Binding a nanobody to NirD

The site on NirD, the small subunit of nitrite reductase from Oceanospirillaceae, poses a mixed chemical problem: largely nonpolar strands lie beside acidic side chains, and a binder must accommodate both. All structures and binding outcomes here are computed and would need experiments to confirm them.

Target sequence: MNTKTHWIPLCGKDDLIPGSGVCALVDNRQIALFYLPEDDQVYAIDNHDPIGGANVMSRGIVGSVGDEPVVASPLYKQHFSLVDGRCLEDDEVRLATWQVSLDDELLLIDPTPR

Starting nanobody: EVQLVESGGGVVQPGRSLRLSCAASGFTLSTHLMHWVRQAPGKGLEWIGNIFRSGIENYNPSLKSLVTISRDDSTNTLYLQMNSLRAEDTAIYYCARSSYIAFLLNSPYLGFDSWGKGTLVTVSS

Folding the sequences together gives this model.
């Protein structure tokens, strides 16, 4: 498997807000991007909160549960894993996620959601 | 060589409509995310809107009722239709090609790799 031949430039690293979310729009799909500078890592999840019914996840509050990075929805405060999109309060709810990678000053994305 | 050439600007009266064109060469418009931006005298850049490769359009909410972006793939030309023009719409209008497949809602004009030289629109009575 070729790990990066289908990965496409999403934005620059400087377009991200450390410790917070921003929203990228890709062909009518909203993707919430979270840059965690402690790990030098970016996470990408669906911007749509399926419990709250609105496109708000990029405005959520970033935190952690144990070692796992999470974001709290601004509407009903459910916590979603930034790693796999799992809702910690409801194991039947999961957000789509995307693989992203910082390659120098460029954020790349695998456009296939997981 | 990638080139973008805007045209259709000029002096128009308030309340009139105007259609701007952006002729592209050196690439196919439908393979890129394309934007319209403008710069009024003494102001920073203002993002007007874009059109994705798929043809889906997005607009600055403050301008959404006044503008329409379209693309004619047969002539490789991008258009900006502006209606009900006001004096505050006086600006140099640019089309720009994105280097990315997306744009950030908080910084929609970052990441342009090609720009036209612009076309001046003056709205004056």
């Amino acid at each position: 498997m070729n790990t990066k031949t289908h990965w496409i430039p999403l934005c620059g690293k400087d377009d991200l807000i450390p410790g917070s979310g921003v929203c990228a729009l890709v062909d009518n799909r909203q993707i919430a991007l979270f840059y965690l500078p402690e790990d030098d890592q970016v996470y990408a999840i669906d911007n749509h909160d399926p419990i709250g019914g609105a496109n708000v996840m990029s405005r959520g509050i970033v935190g952690s549960v144990g070692d796992e990075p999470v974001v709290a929805s601004p509407l009903y405060k459910q916590h979603f894993s930034l790693v796999d999109g799992r809702c910690l309060e409801d194991d039947e709810v999961r957000l789509a996620t995307w693989q992203v990678s910082l390659d120098d000053e460029l954020l790349l994305i695998d456009p296939t959601p997981r | 060589e990638v080139q973008l050439v805007e045209s259709g600007g000029g002096v128009v009266q308030p309340g009139r409509s105007l259609r701007l064109s952006c002729a592209a060469s050196g690439f196919t418009l439908s393979t890129h995310l394309m934007h319209w931006v403008r710069q009024a005298p003494g102001k920073g850049l203002e993002w007007i809107g874009n059109i994705f490769r798929s043809g889906i359009e997005n607009y600055n909410p403050s301008l959404k009722s006044l503008v329409t972006i379209s693309r004619d793939d047969s002539t490789n030309t991008l258009y900006l239709q502006m209606n009900s023009l006001r004096a505050e719409d006086t600006a140099i209008y640019y089309c720009a090609r994105s280097s990315y497949i997306a744009f950030l809602l908080n910084s929609p004009y970052l990441g342009f790799d090609s720009w036209g030289k612009g076309t001046l629109v003056t709205v004056s009575s």

Numbering is sequential along each chain and follows no antibody scheme. Replaced residues always belong to the binder. Each variant is made from the baseline, the best design so far, and compared with it.

Q: In CDR2, Phe52 rests against target Leu25, Val26 and Asp27; in CDR3, Ala102 meets target Leu10. How does a variant with histidine in place of Phe52 and tyrosine in place of Ala102 compare with the baseline?

A: It probably underperforms by a wide margin, and has no reliable pose. Histidine may pack less well, or tyrosine may crowd the strand.

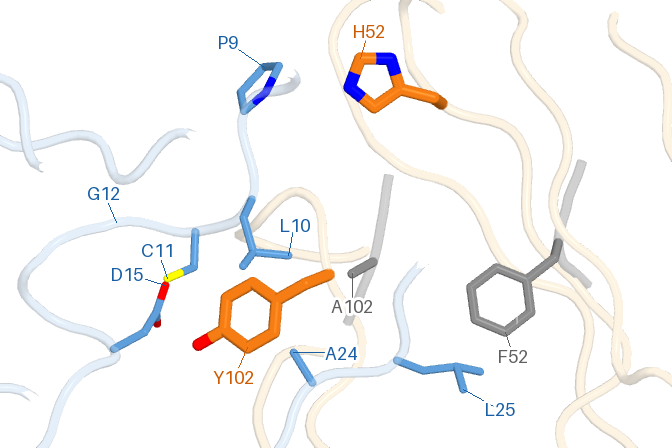
Tyr102 and His52 with target Leu10 and Leu25, old side chains in gray, new ones in orange and target residues in blue. Dashes in these pictures mark polar contacts in a single prediction; the discussion ignores those that don't recur across predictions.

Q: Ser54 hydrogen-bonds to target Asp27, Ile56 touches target Asp27 and Asn28, and Leu104 covers target Cys11, Asp15 and Ala24. How is binding affected by proline, tryptophan and threonine in their respective places, plus tyrosine in place of Arg53, which has no steady contact?

A: Negatively, by prediction. The new geometry is uncertain, but proline lacks serine's hydroxyl and threonine offers less nonpolar surface than leucine.

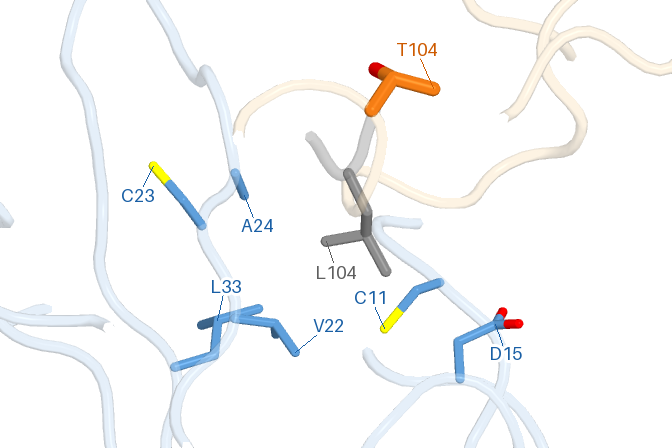
Threonine in place of Leu104, with target Cys11, Asp15 and Ala24.

Q: Tyr100 lies against target Leu10, Cys11 and Leu106 and hydrogen-bonds to the target's Gly12 backbone. Leu105 pairs backbones with target Cys23 and touches it and Leu25. What happens to affinity with phenylalanine in place of both Tyr100 and Leu105?

A: Predicted affinity falls. No dependable pose emerges, though the missing tyrosine hydroxyl is one plausible cause.

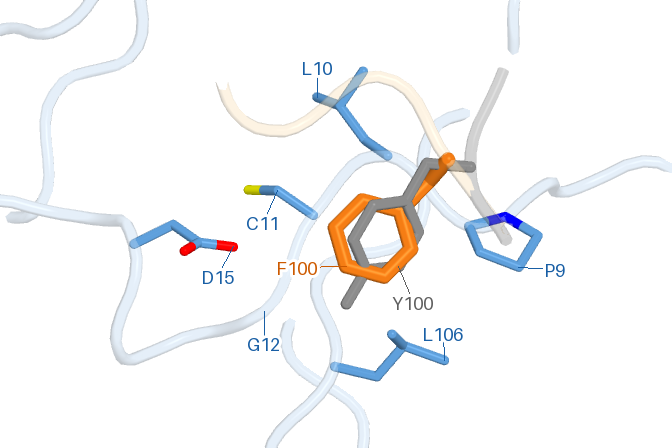
Phenylalanine in place of Tyr100, overlaid on the baseline pose with target Cys11 and Gly12.

Q: Consider aspartate in place of Ser54, valine in place of Tyr100, histidine in place of Ala102 and phenylalanine in place of Leu104. Is this binder stronger, weaker or unchanged?

A: Much weaker, as computed, with its contacts unresolved. Aspartate might repel target Asp27, while the other replacements could disturb packing around target Leu10 and Cys11.

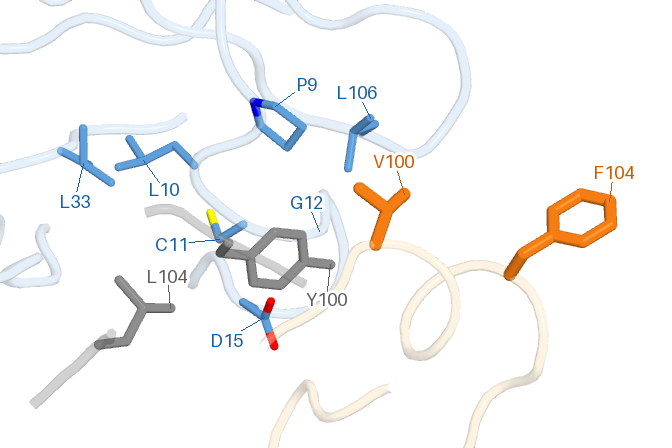
Val100 and Phe104, overlaid on the baseline pose with target Leu10, Cys11 and Asp15.

Q: A variant has serine in place of Phe52, which covers target Leu25 through Asp27, and threonine in place of Ser99, which grazes target Pro9. Is it affinity-enhancing, affinity-reducing or neutral?

A: Affinity-reducing, in the prediction. Its placement is unclear, but serine probably cannot cover what the ring does.

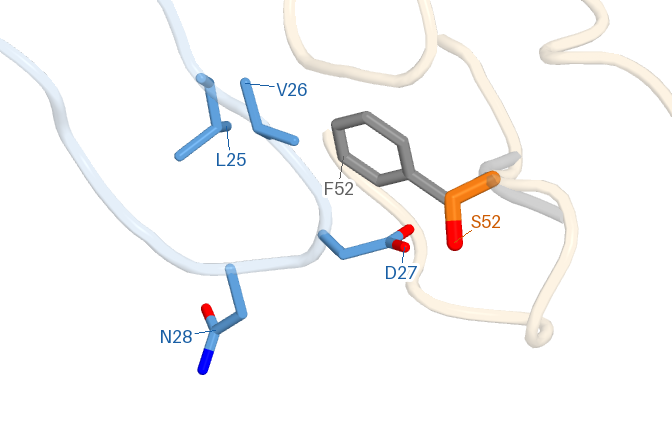
Serine in place of Phe52, overlaid on the baseline pose with target Leu25 through Asn28.

Q: Phe103 meets target Leu25 through packing and a backbone hydrogen bond. Evaluate tryptophan in place of Phe103 together with asparagine in place of Leu104, beside target Ala24.

A: The variant probably underperforms the baseline. Its pose is unsettled; a polar amide may suit target Cys11 and Ala24 poorly.

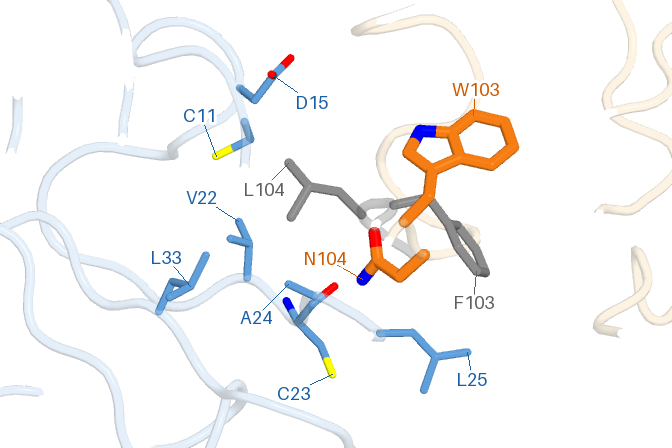
Asn104 and Trp103, overlaid on the baseline pose with target Cys11, Ala24 and Leu25.

Q: Asn58 only brushes target Leu25. How is binding affected by glycine in its place, with arginine in place of Tyr100, threonine in place of Ala102 and isoleucine in place of Leu104?

A: Very negatively, as modelled, and no firm contacts can be assigned. Added charge and bulk near target Leu10 are possible causes.

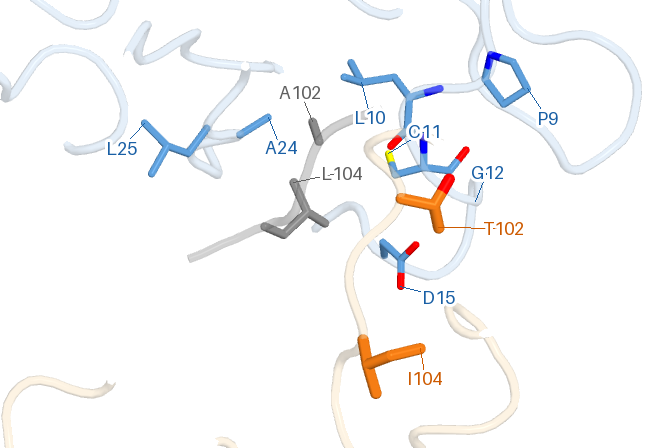
Ile104 and Thr102, overlaid on the baseline pose with target Leu10, Cys11 and Ala24.

Q: Along the target's strands, what happens to affinity with valine in place of both Tyr100 and Leu105, phenylalanine in place of Ala102 and arginine in place of Leu104?

A: Computed affinity falls sharply, with no trustworthy pose. So much reshaping probably spoils the fit of CDR3, though no single replacement can be blamed.

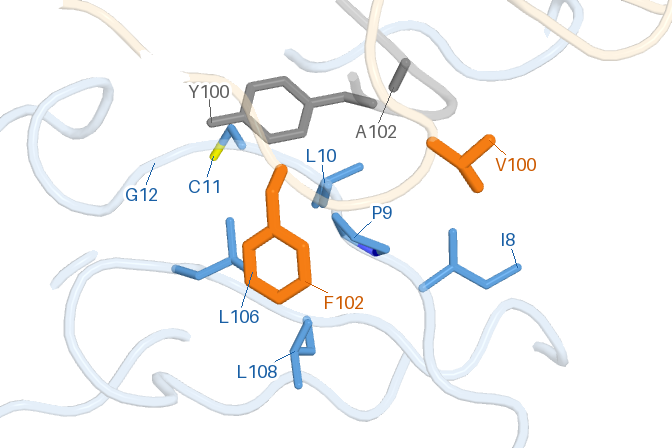
Val100 and Phe102, overlaid on the baseline pose with target Ile8 through Gly12.

Q: Asn58 and Asn106 lightly touch target Leu25 and Ile17, respectively. Does tyrosine in place of Asn58, with valine in place of Asn106, give a stronger binder, a weaker one or no change?

A: A weaker binder is predicted, in an uncertain orientation. Such faint original contacts do not explain the loss.

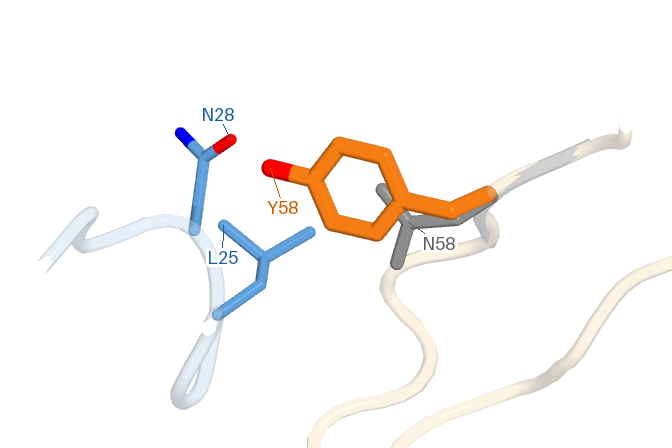
Tyrosine in place of Asn58, overlaid on the baseline pose with target Leu25 and Asn28.

Q: Ile101 touches target Ile8 and pairs backbones with target Pro9, while Leu110 rests on target Asp15. Classify the effect on affinity of isoleucine, arginine, tyrosine and histidine in place of Tyr100, Ile101, Leu105 and Leu110, respectively.

A: Strongly affinity-reducing, by prediction. The arrangement is unresolved, but altering two residues that pair with target strands may unseat the loop.

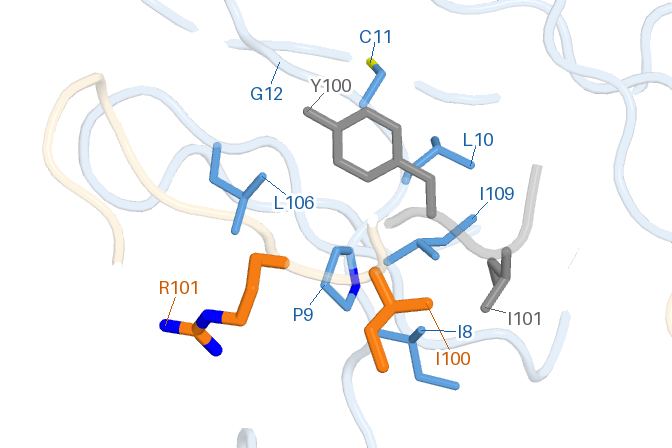
Ile100 and Arg101, overlaid on the baseline pose with target Ile8, Pro9 and Leu10.

Q: Evaluate threonine in place of Asn58, at the edge of target Leu25, with lysine in place of Leu110, against target Asp15.

A: It probably outperforms the baseline, and both replacements carry forward. Lys110 forms a salt bridge with target Asp14, Thr58 still only grazes target Leu25, and binder Leu105 loses its packing against target Cys23 and Leu25. Charge pairing plausibly supplies the gain, although the replacements are not tested separately.

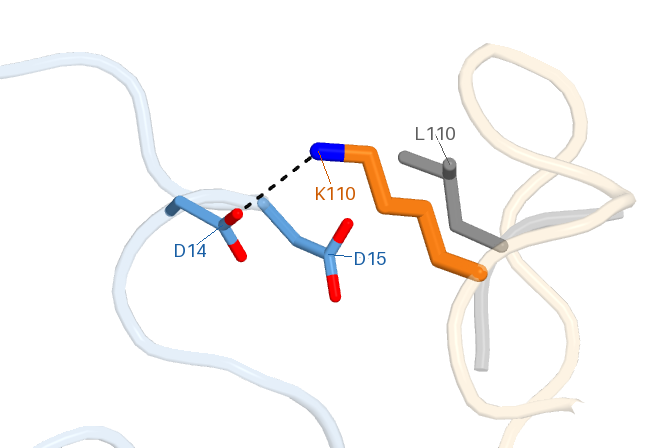
Lysine in place of Leu110, with target Asp14 and Asp15.

Q: In this baseline, Tyr100 covers target Leu10, Cys11, Gly12 and Leu106, and Ala102 both touches and pairs backbones with target Leu10. How is binding affected by asparagine in place of Tyr100 and valine in place of Ala102?

A: Very negatively, as computed, leaving no credible pose. Losing the ring and crowding the backbone could both contribute.

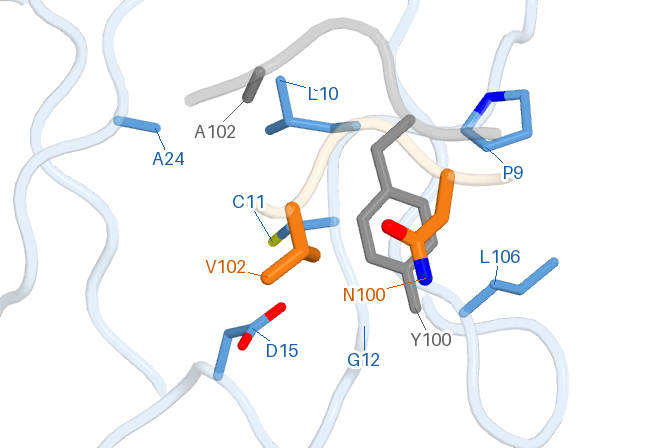
Asn100 and Val102, overlaid on the baseline pose with target Leu10, Cys11 and Gly12.

Q: Binder residues 99 to 102 run along target Ile8 through Gly12. What happens to affinity with leucine, isoleucine, asparagine and methionine in place of Ser99, Tyr100, Ile101 and Ala102, respectively?

A: Predicted affinity drops steeply. The new contacts are unknown, but this stretch probably no longer complements the nonpolar strand.

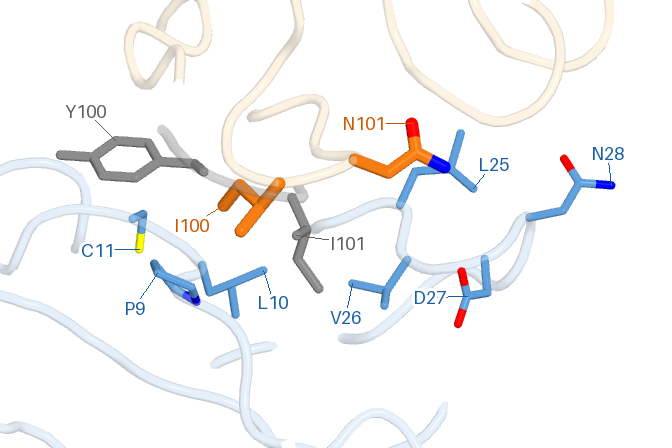
Ile100 and Asn101, with target Pro9, Leu10 and Leu25.

Q: Both Tyr100 and Ala102 touch target Leu10. Sort valine in place of Tyr100, combined with isoleucine in place of Ala102, as stronger, weaker or unchanged.

A: Far weaker, as modelled, and without a settled pose. Both newcomers are hydrophobic, which suggests that shape matters here as well as nonpolar character.

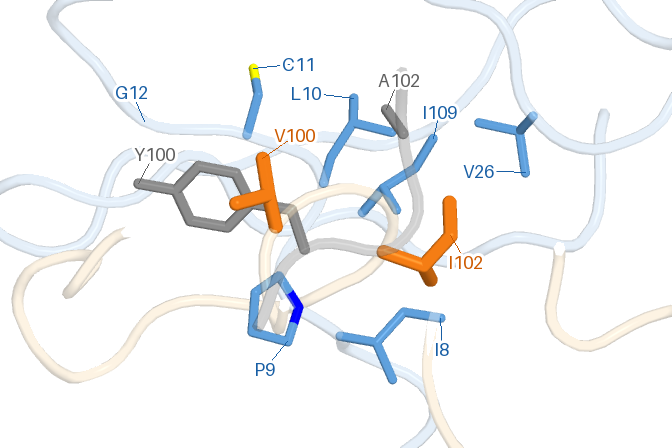
Val100 and Ile102, overlaid on the baseline pose with target Leu10, Cys11 and Val26.

Q: Ser54 and Ile56 meet target Asp27, Phe103 pairs with target Leu25, and Leu104 covers target Cys11, Val22 and Ala24. Classify a variant with asparagine, histidine, tryptophan and isoleucine in place of these four binder residues, respectively.

A: Roughly neutral for predicted affinity, so the baseline stays. Asn54 and His56 touch target Asp27, and the hydrogen bond from position 54 shifts to target Asn28. Trp103 keeps the backbone bond, Ile104 covers target Cys11, Asp15 and Ala24, and Tyr100 gains contact with target Pro9. The replacements apparently preserve each position's role.

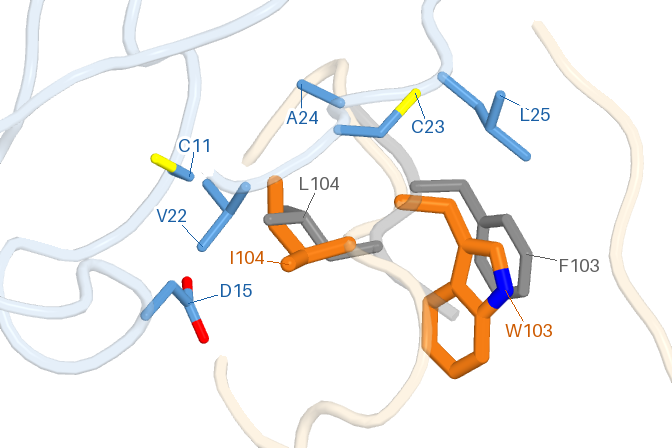
Ile104 and Trp103, with target Cys11, Ala24 and Leu25.

Q: Ile101 touches target Ile8 and Leu10, and Lys110 pairs with target Asp14. Evaluate valine in place of Ile101, glycine in place of Leu104 and arginine in place of both Ser54 and Lys110.

A: It probably falls far below the baseline, and cannot be placed reliably. Glycine may leave target Cys11 and Ala24 uncovered, and Arg54 may be too bulky.

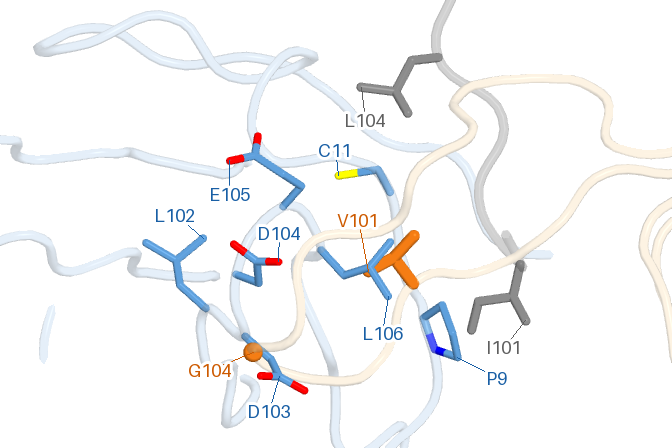
Val101 and Gly104, overlaid on the baseline pose with target Pro9, Cys11 and Leu106.

Q: How is binding affected by arginine in place of both Ser54, which hydrogen-bonds to target Asp27, and Tyr100, which covers target Leu10 and Cys11?

A: Very negatively, by prediction, with no clear pose. Positive charge seemingly cannot make up for the original fit, despite the nearby acids.

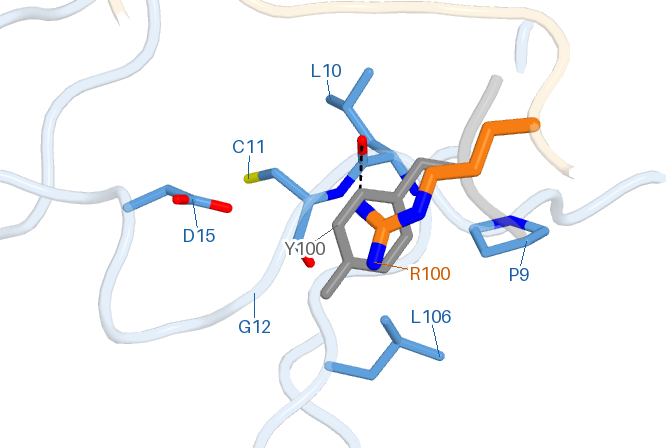
Arginine in place of Tyr100, with target Leu10, Cys11 and Asp15.

Q: What happens to affinity with arginine in place of Ser54, phenylalanine in place of Ser99, lysine in place of Leu104 and histidine in place of Lys110, the partner of target Asp14?

A: Computed affinity falls greatly. The geometry is doubtful, but mostly uncharged histidine would probably forfeit the salt bridge, and Lys104 would face a largely nonpolar patch.

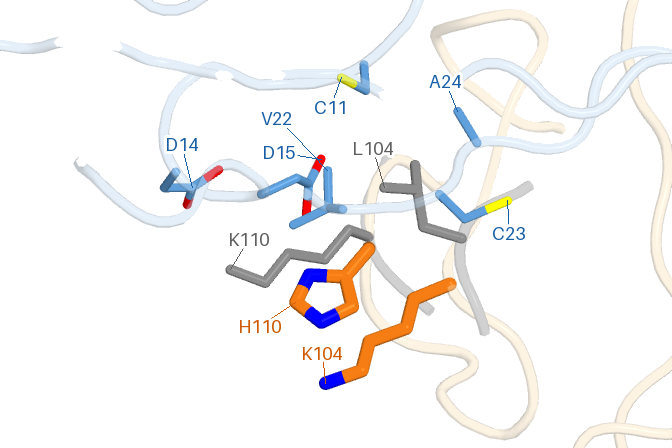
Lys104 and His110, overlaid on the baseline pose with target Asp14, Asp15 and Ala24.

Q: Ala102 meets target Leu10 and Lys110 meets target Asp14, while binder Leu29 and Tyr109 make no steady contact. With valine in place of Leu29, glycine in place of Ala102, arginine in place of Tyr109 and leucine in place of Lys110, is the binder stronger, weaker or unchanged?

A: Much stronger, as predicted, and it becomes the baseline. Arg109 forms a salt bridge with target Asp15 and hydrogen-bonds to the target's Asp14 backbone, while Val29 and Leu110 make no steady contact. Gly102 skims target Leu10, Leu25 and Val26. Ile101 gains target Pro111, and Ile56 loses target Asn28. Tyr100 trades packing against target Gly12 and Leu106 for contact with target Pro9 and a hydrogen bond to the Gly12 backbone. Arginine may engage the acidic helix better, and glycine may let the loop settle closer, but neither effect is isolated.

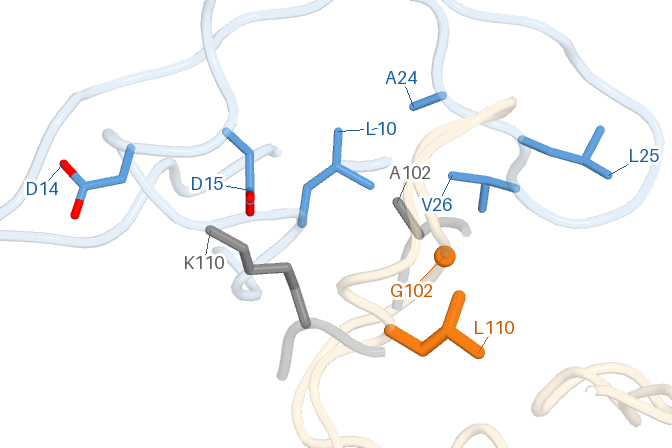
Gly102 and Leu110, with target Leu10, Asp14, Asp15 and Leu25.

This last variant is the best overall, with far better predicted binding than the start, from which it differs by Val29, Thr58, Gly102 and Arg109.

Final sequence: EVQLVESGGGVVQPGRSLRLSCAASGFTVSTHLMHWVRQAPGKGLEWIGNIFRSGIETYNPSLKSLVTISRDDSTNTLYLQMNSLRAEDTAIYYCARSSYIGFLLNSPRLGFDSWGKGTLVTVSS

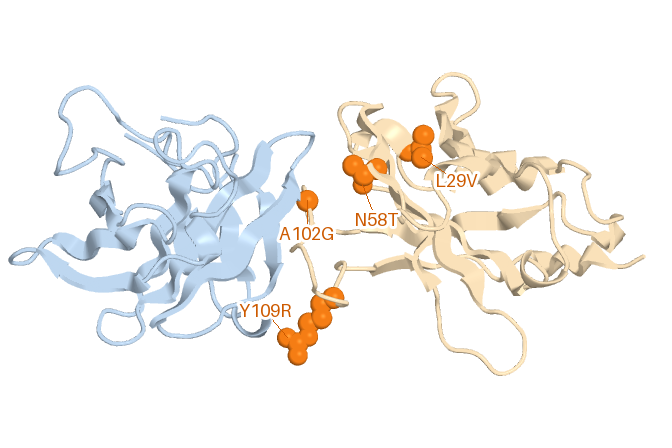
The final complex, with the target in pale blue, the binder in pale orange and side chains that differ from the start as orange spheres.

The predictions favor a CDR3 whose backbone at positions 101, 103 and 105 pairs with target Pro9, Leu25 and Cys23. Along that loop they favor tyrosine at 100, glycine or alanine at 102, an aromatic ring at 103 and aliphatic side chains at 101, 104 and 105. Arginine at 109 or lysine at 110 complements the target's acidic helix. In CDR2, they favor phenylalanine at 52 and a small, neutral hydrogen-bonding residue at 54, beside target Asp27.

Because the replacements come in groups, these preferences are inferences. Still, every variant that removes Tyr100, enlarges residue 102, makes residue 104 polar or puts a charge at 54 is predicted to bind worse, so those are the changes to avoid.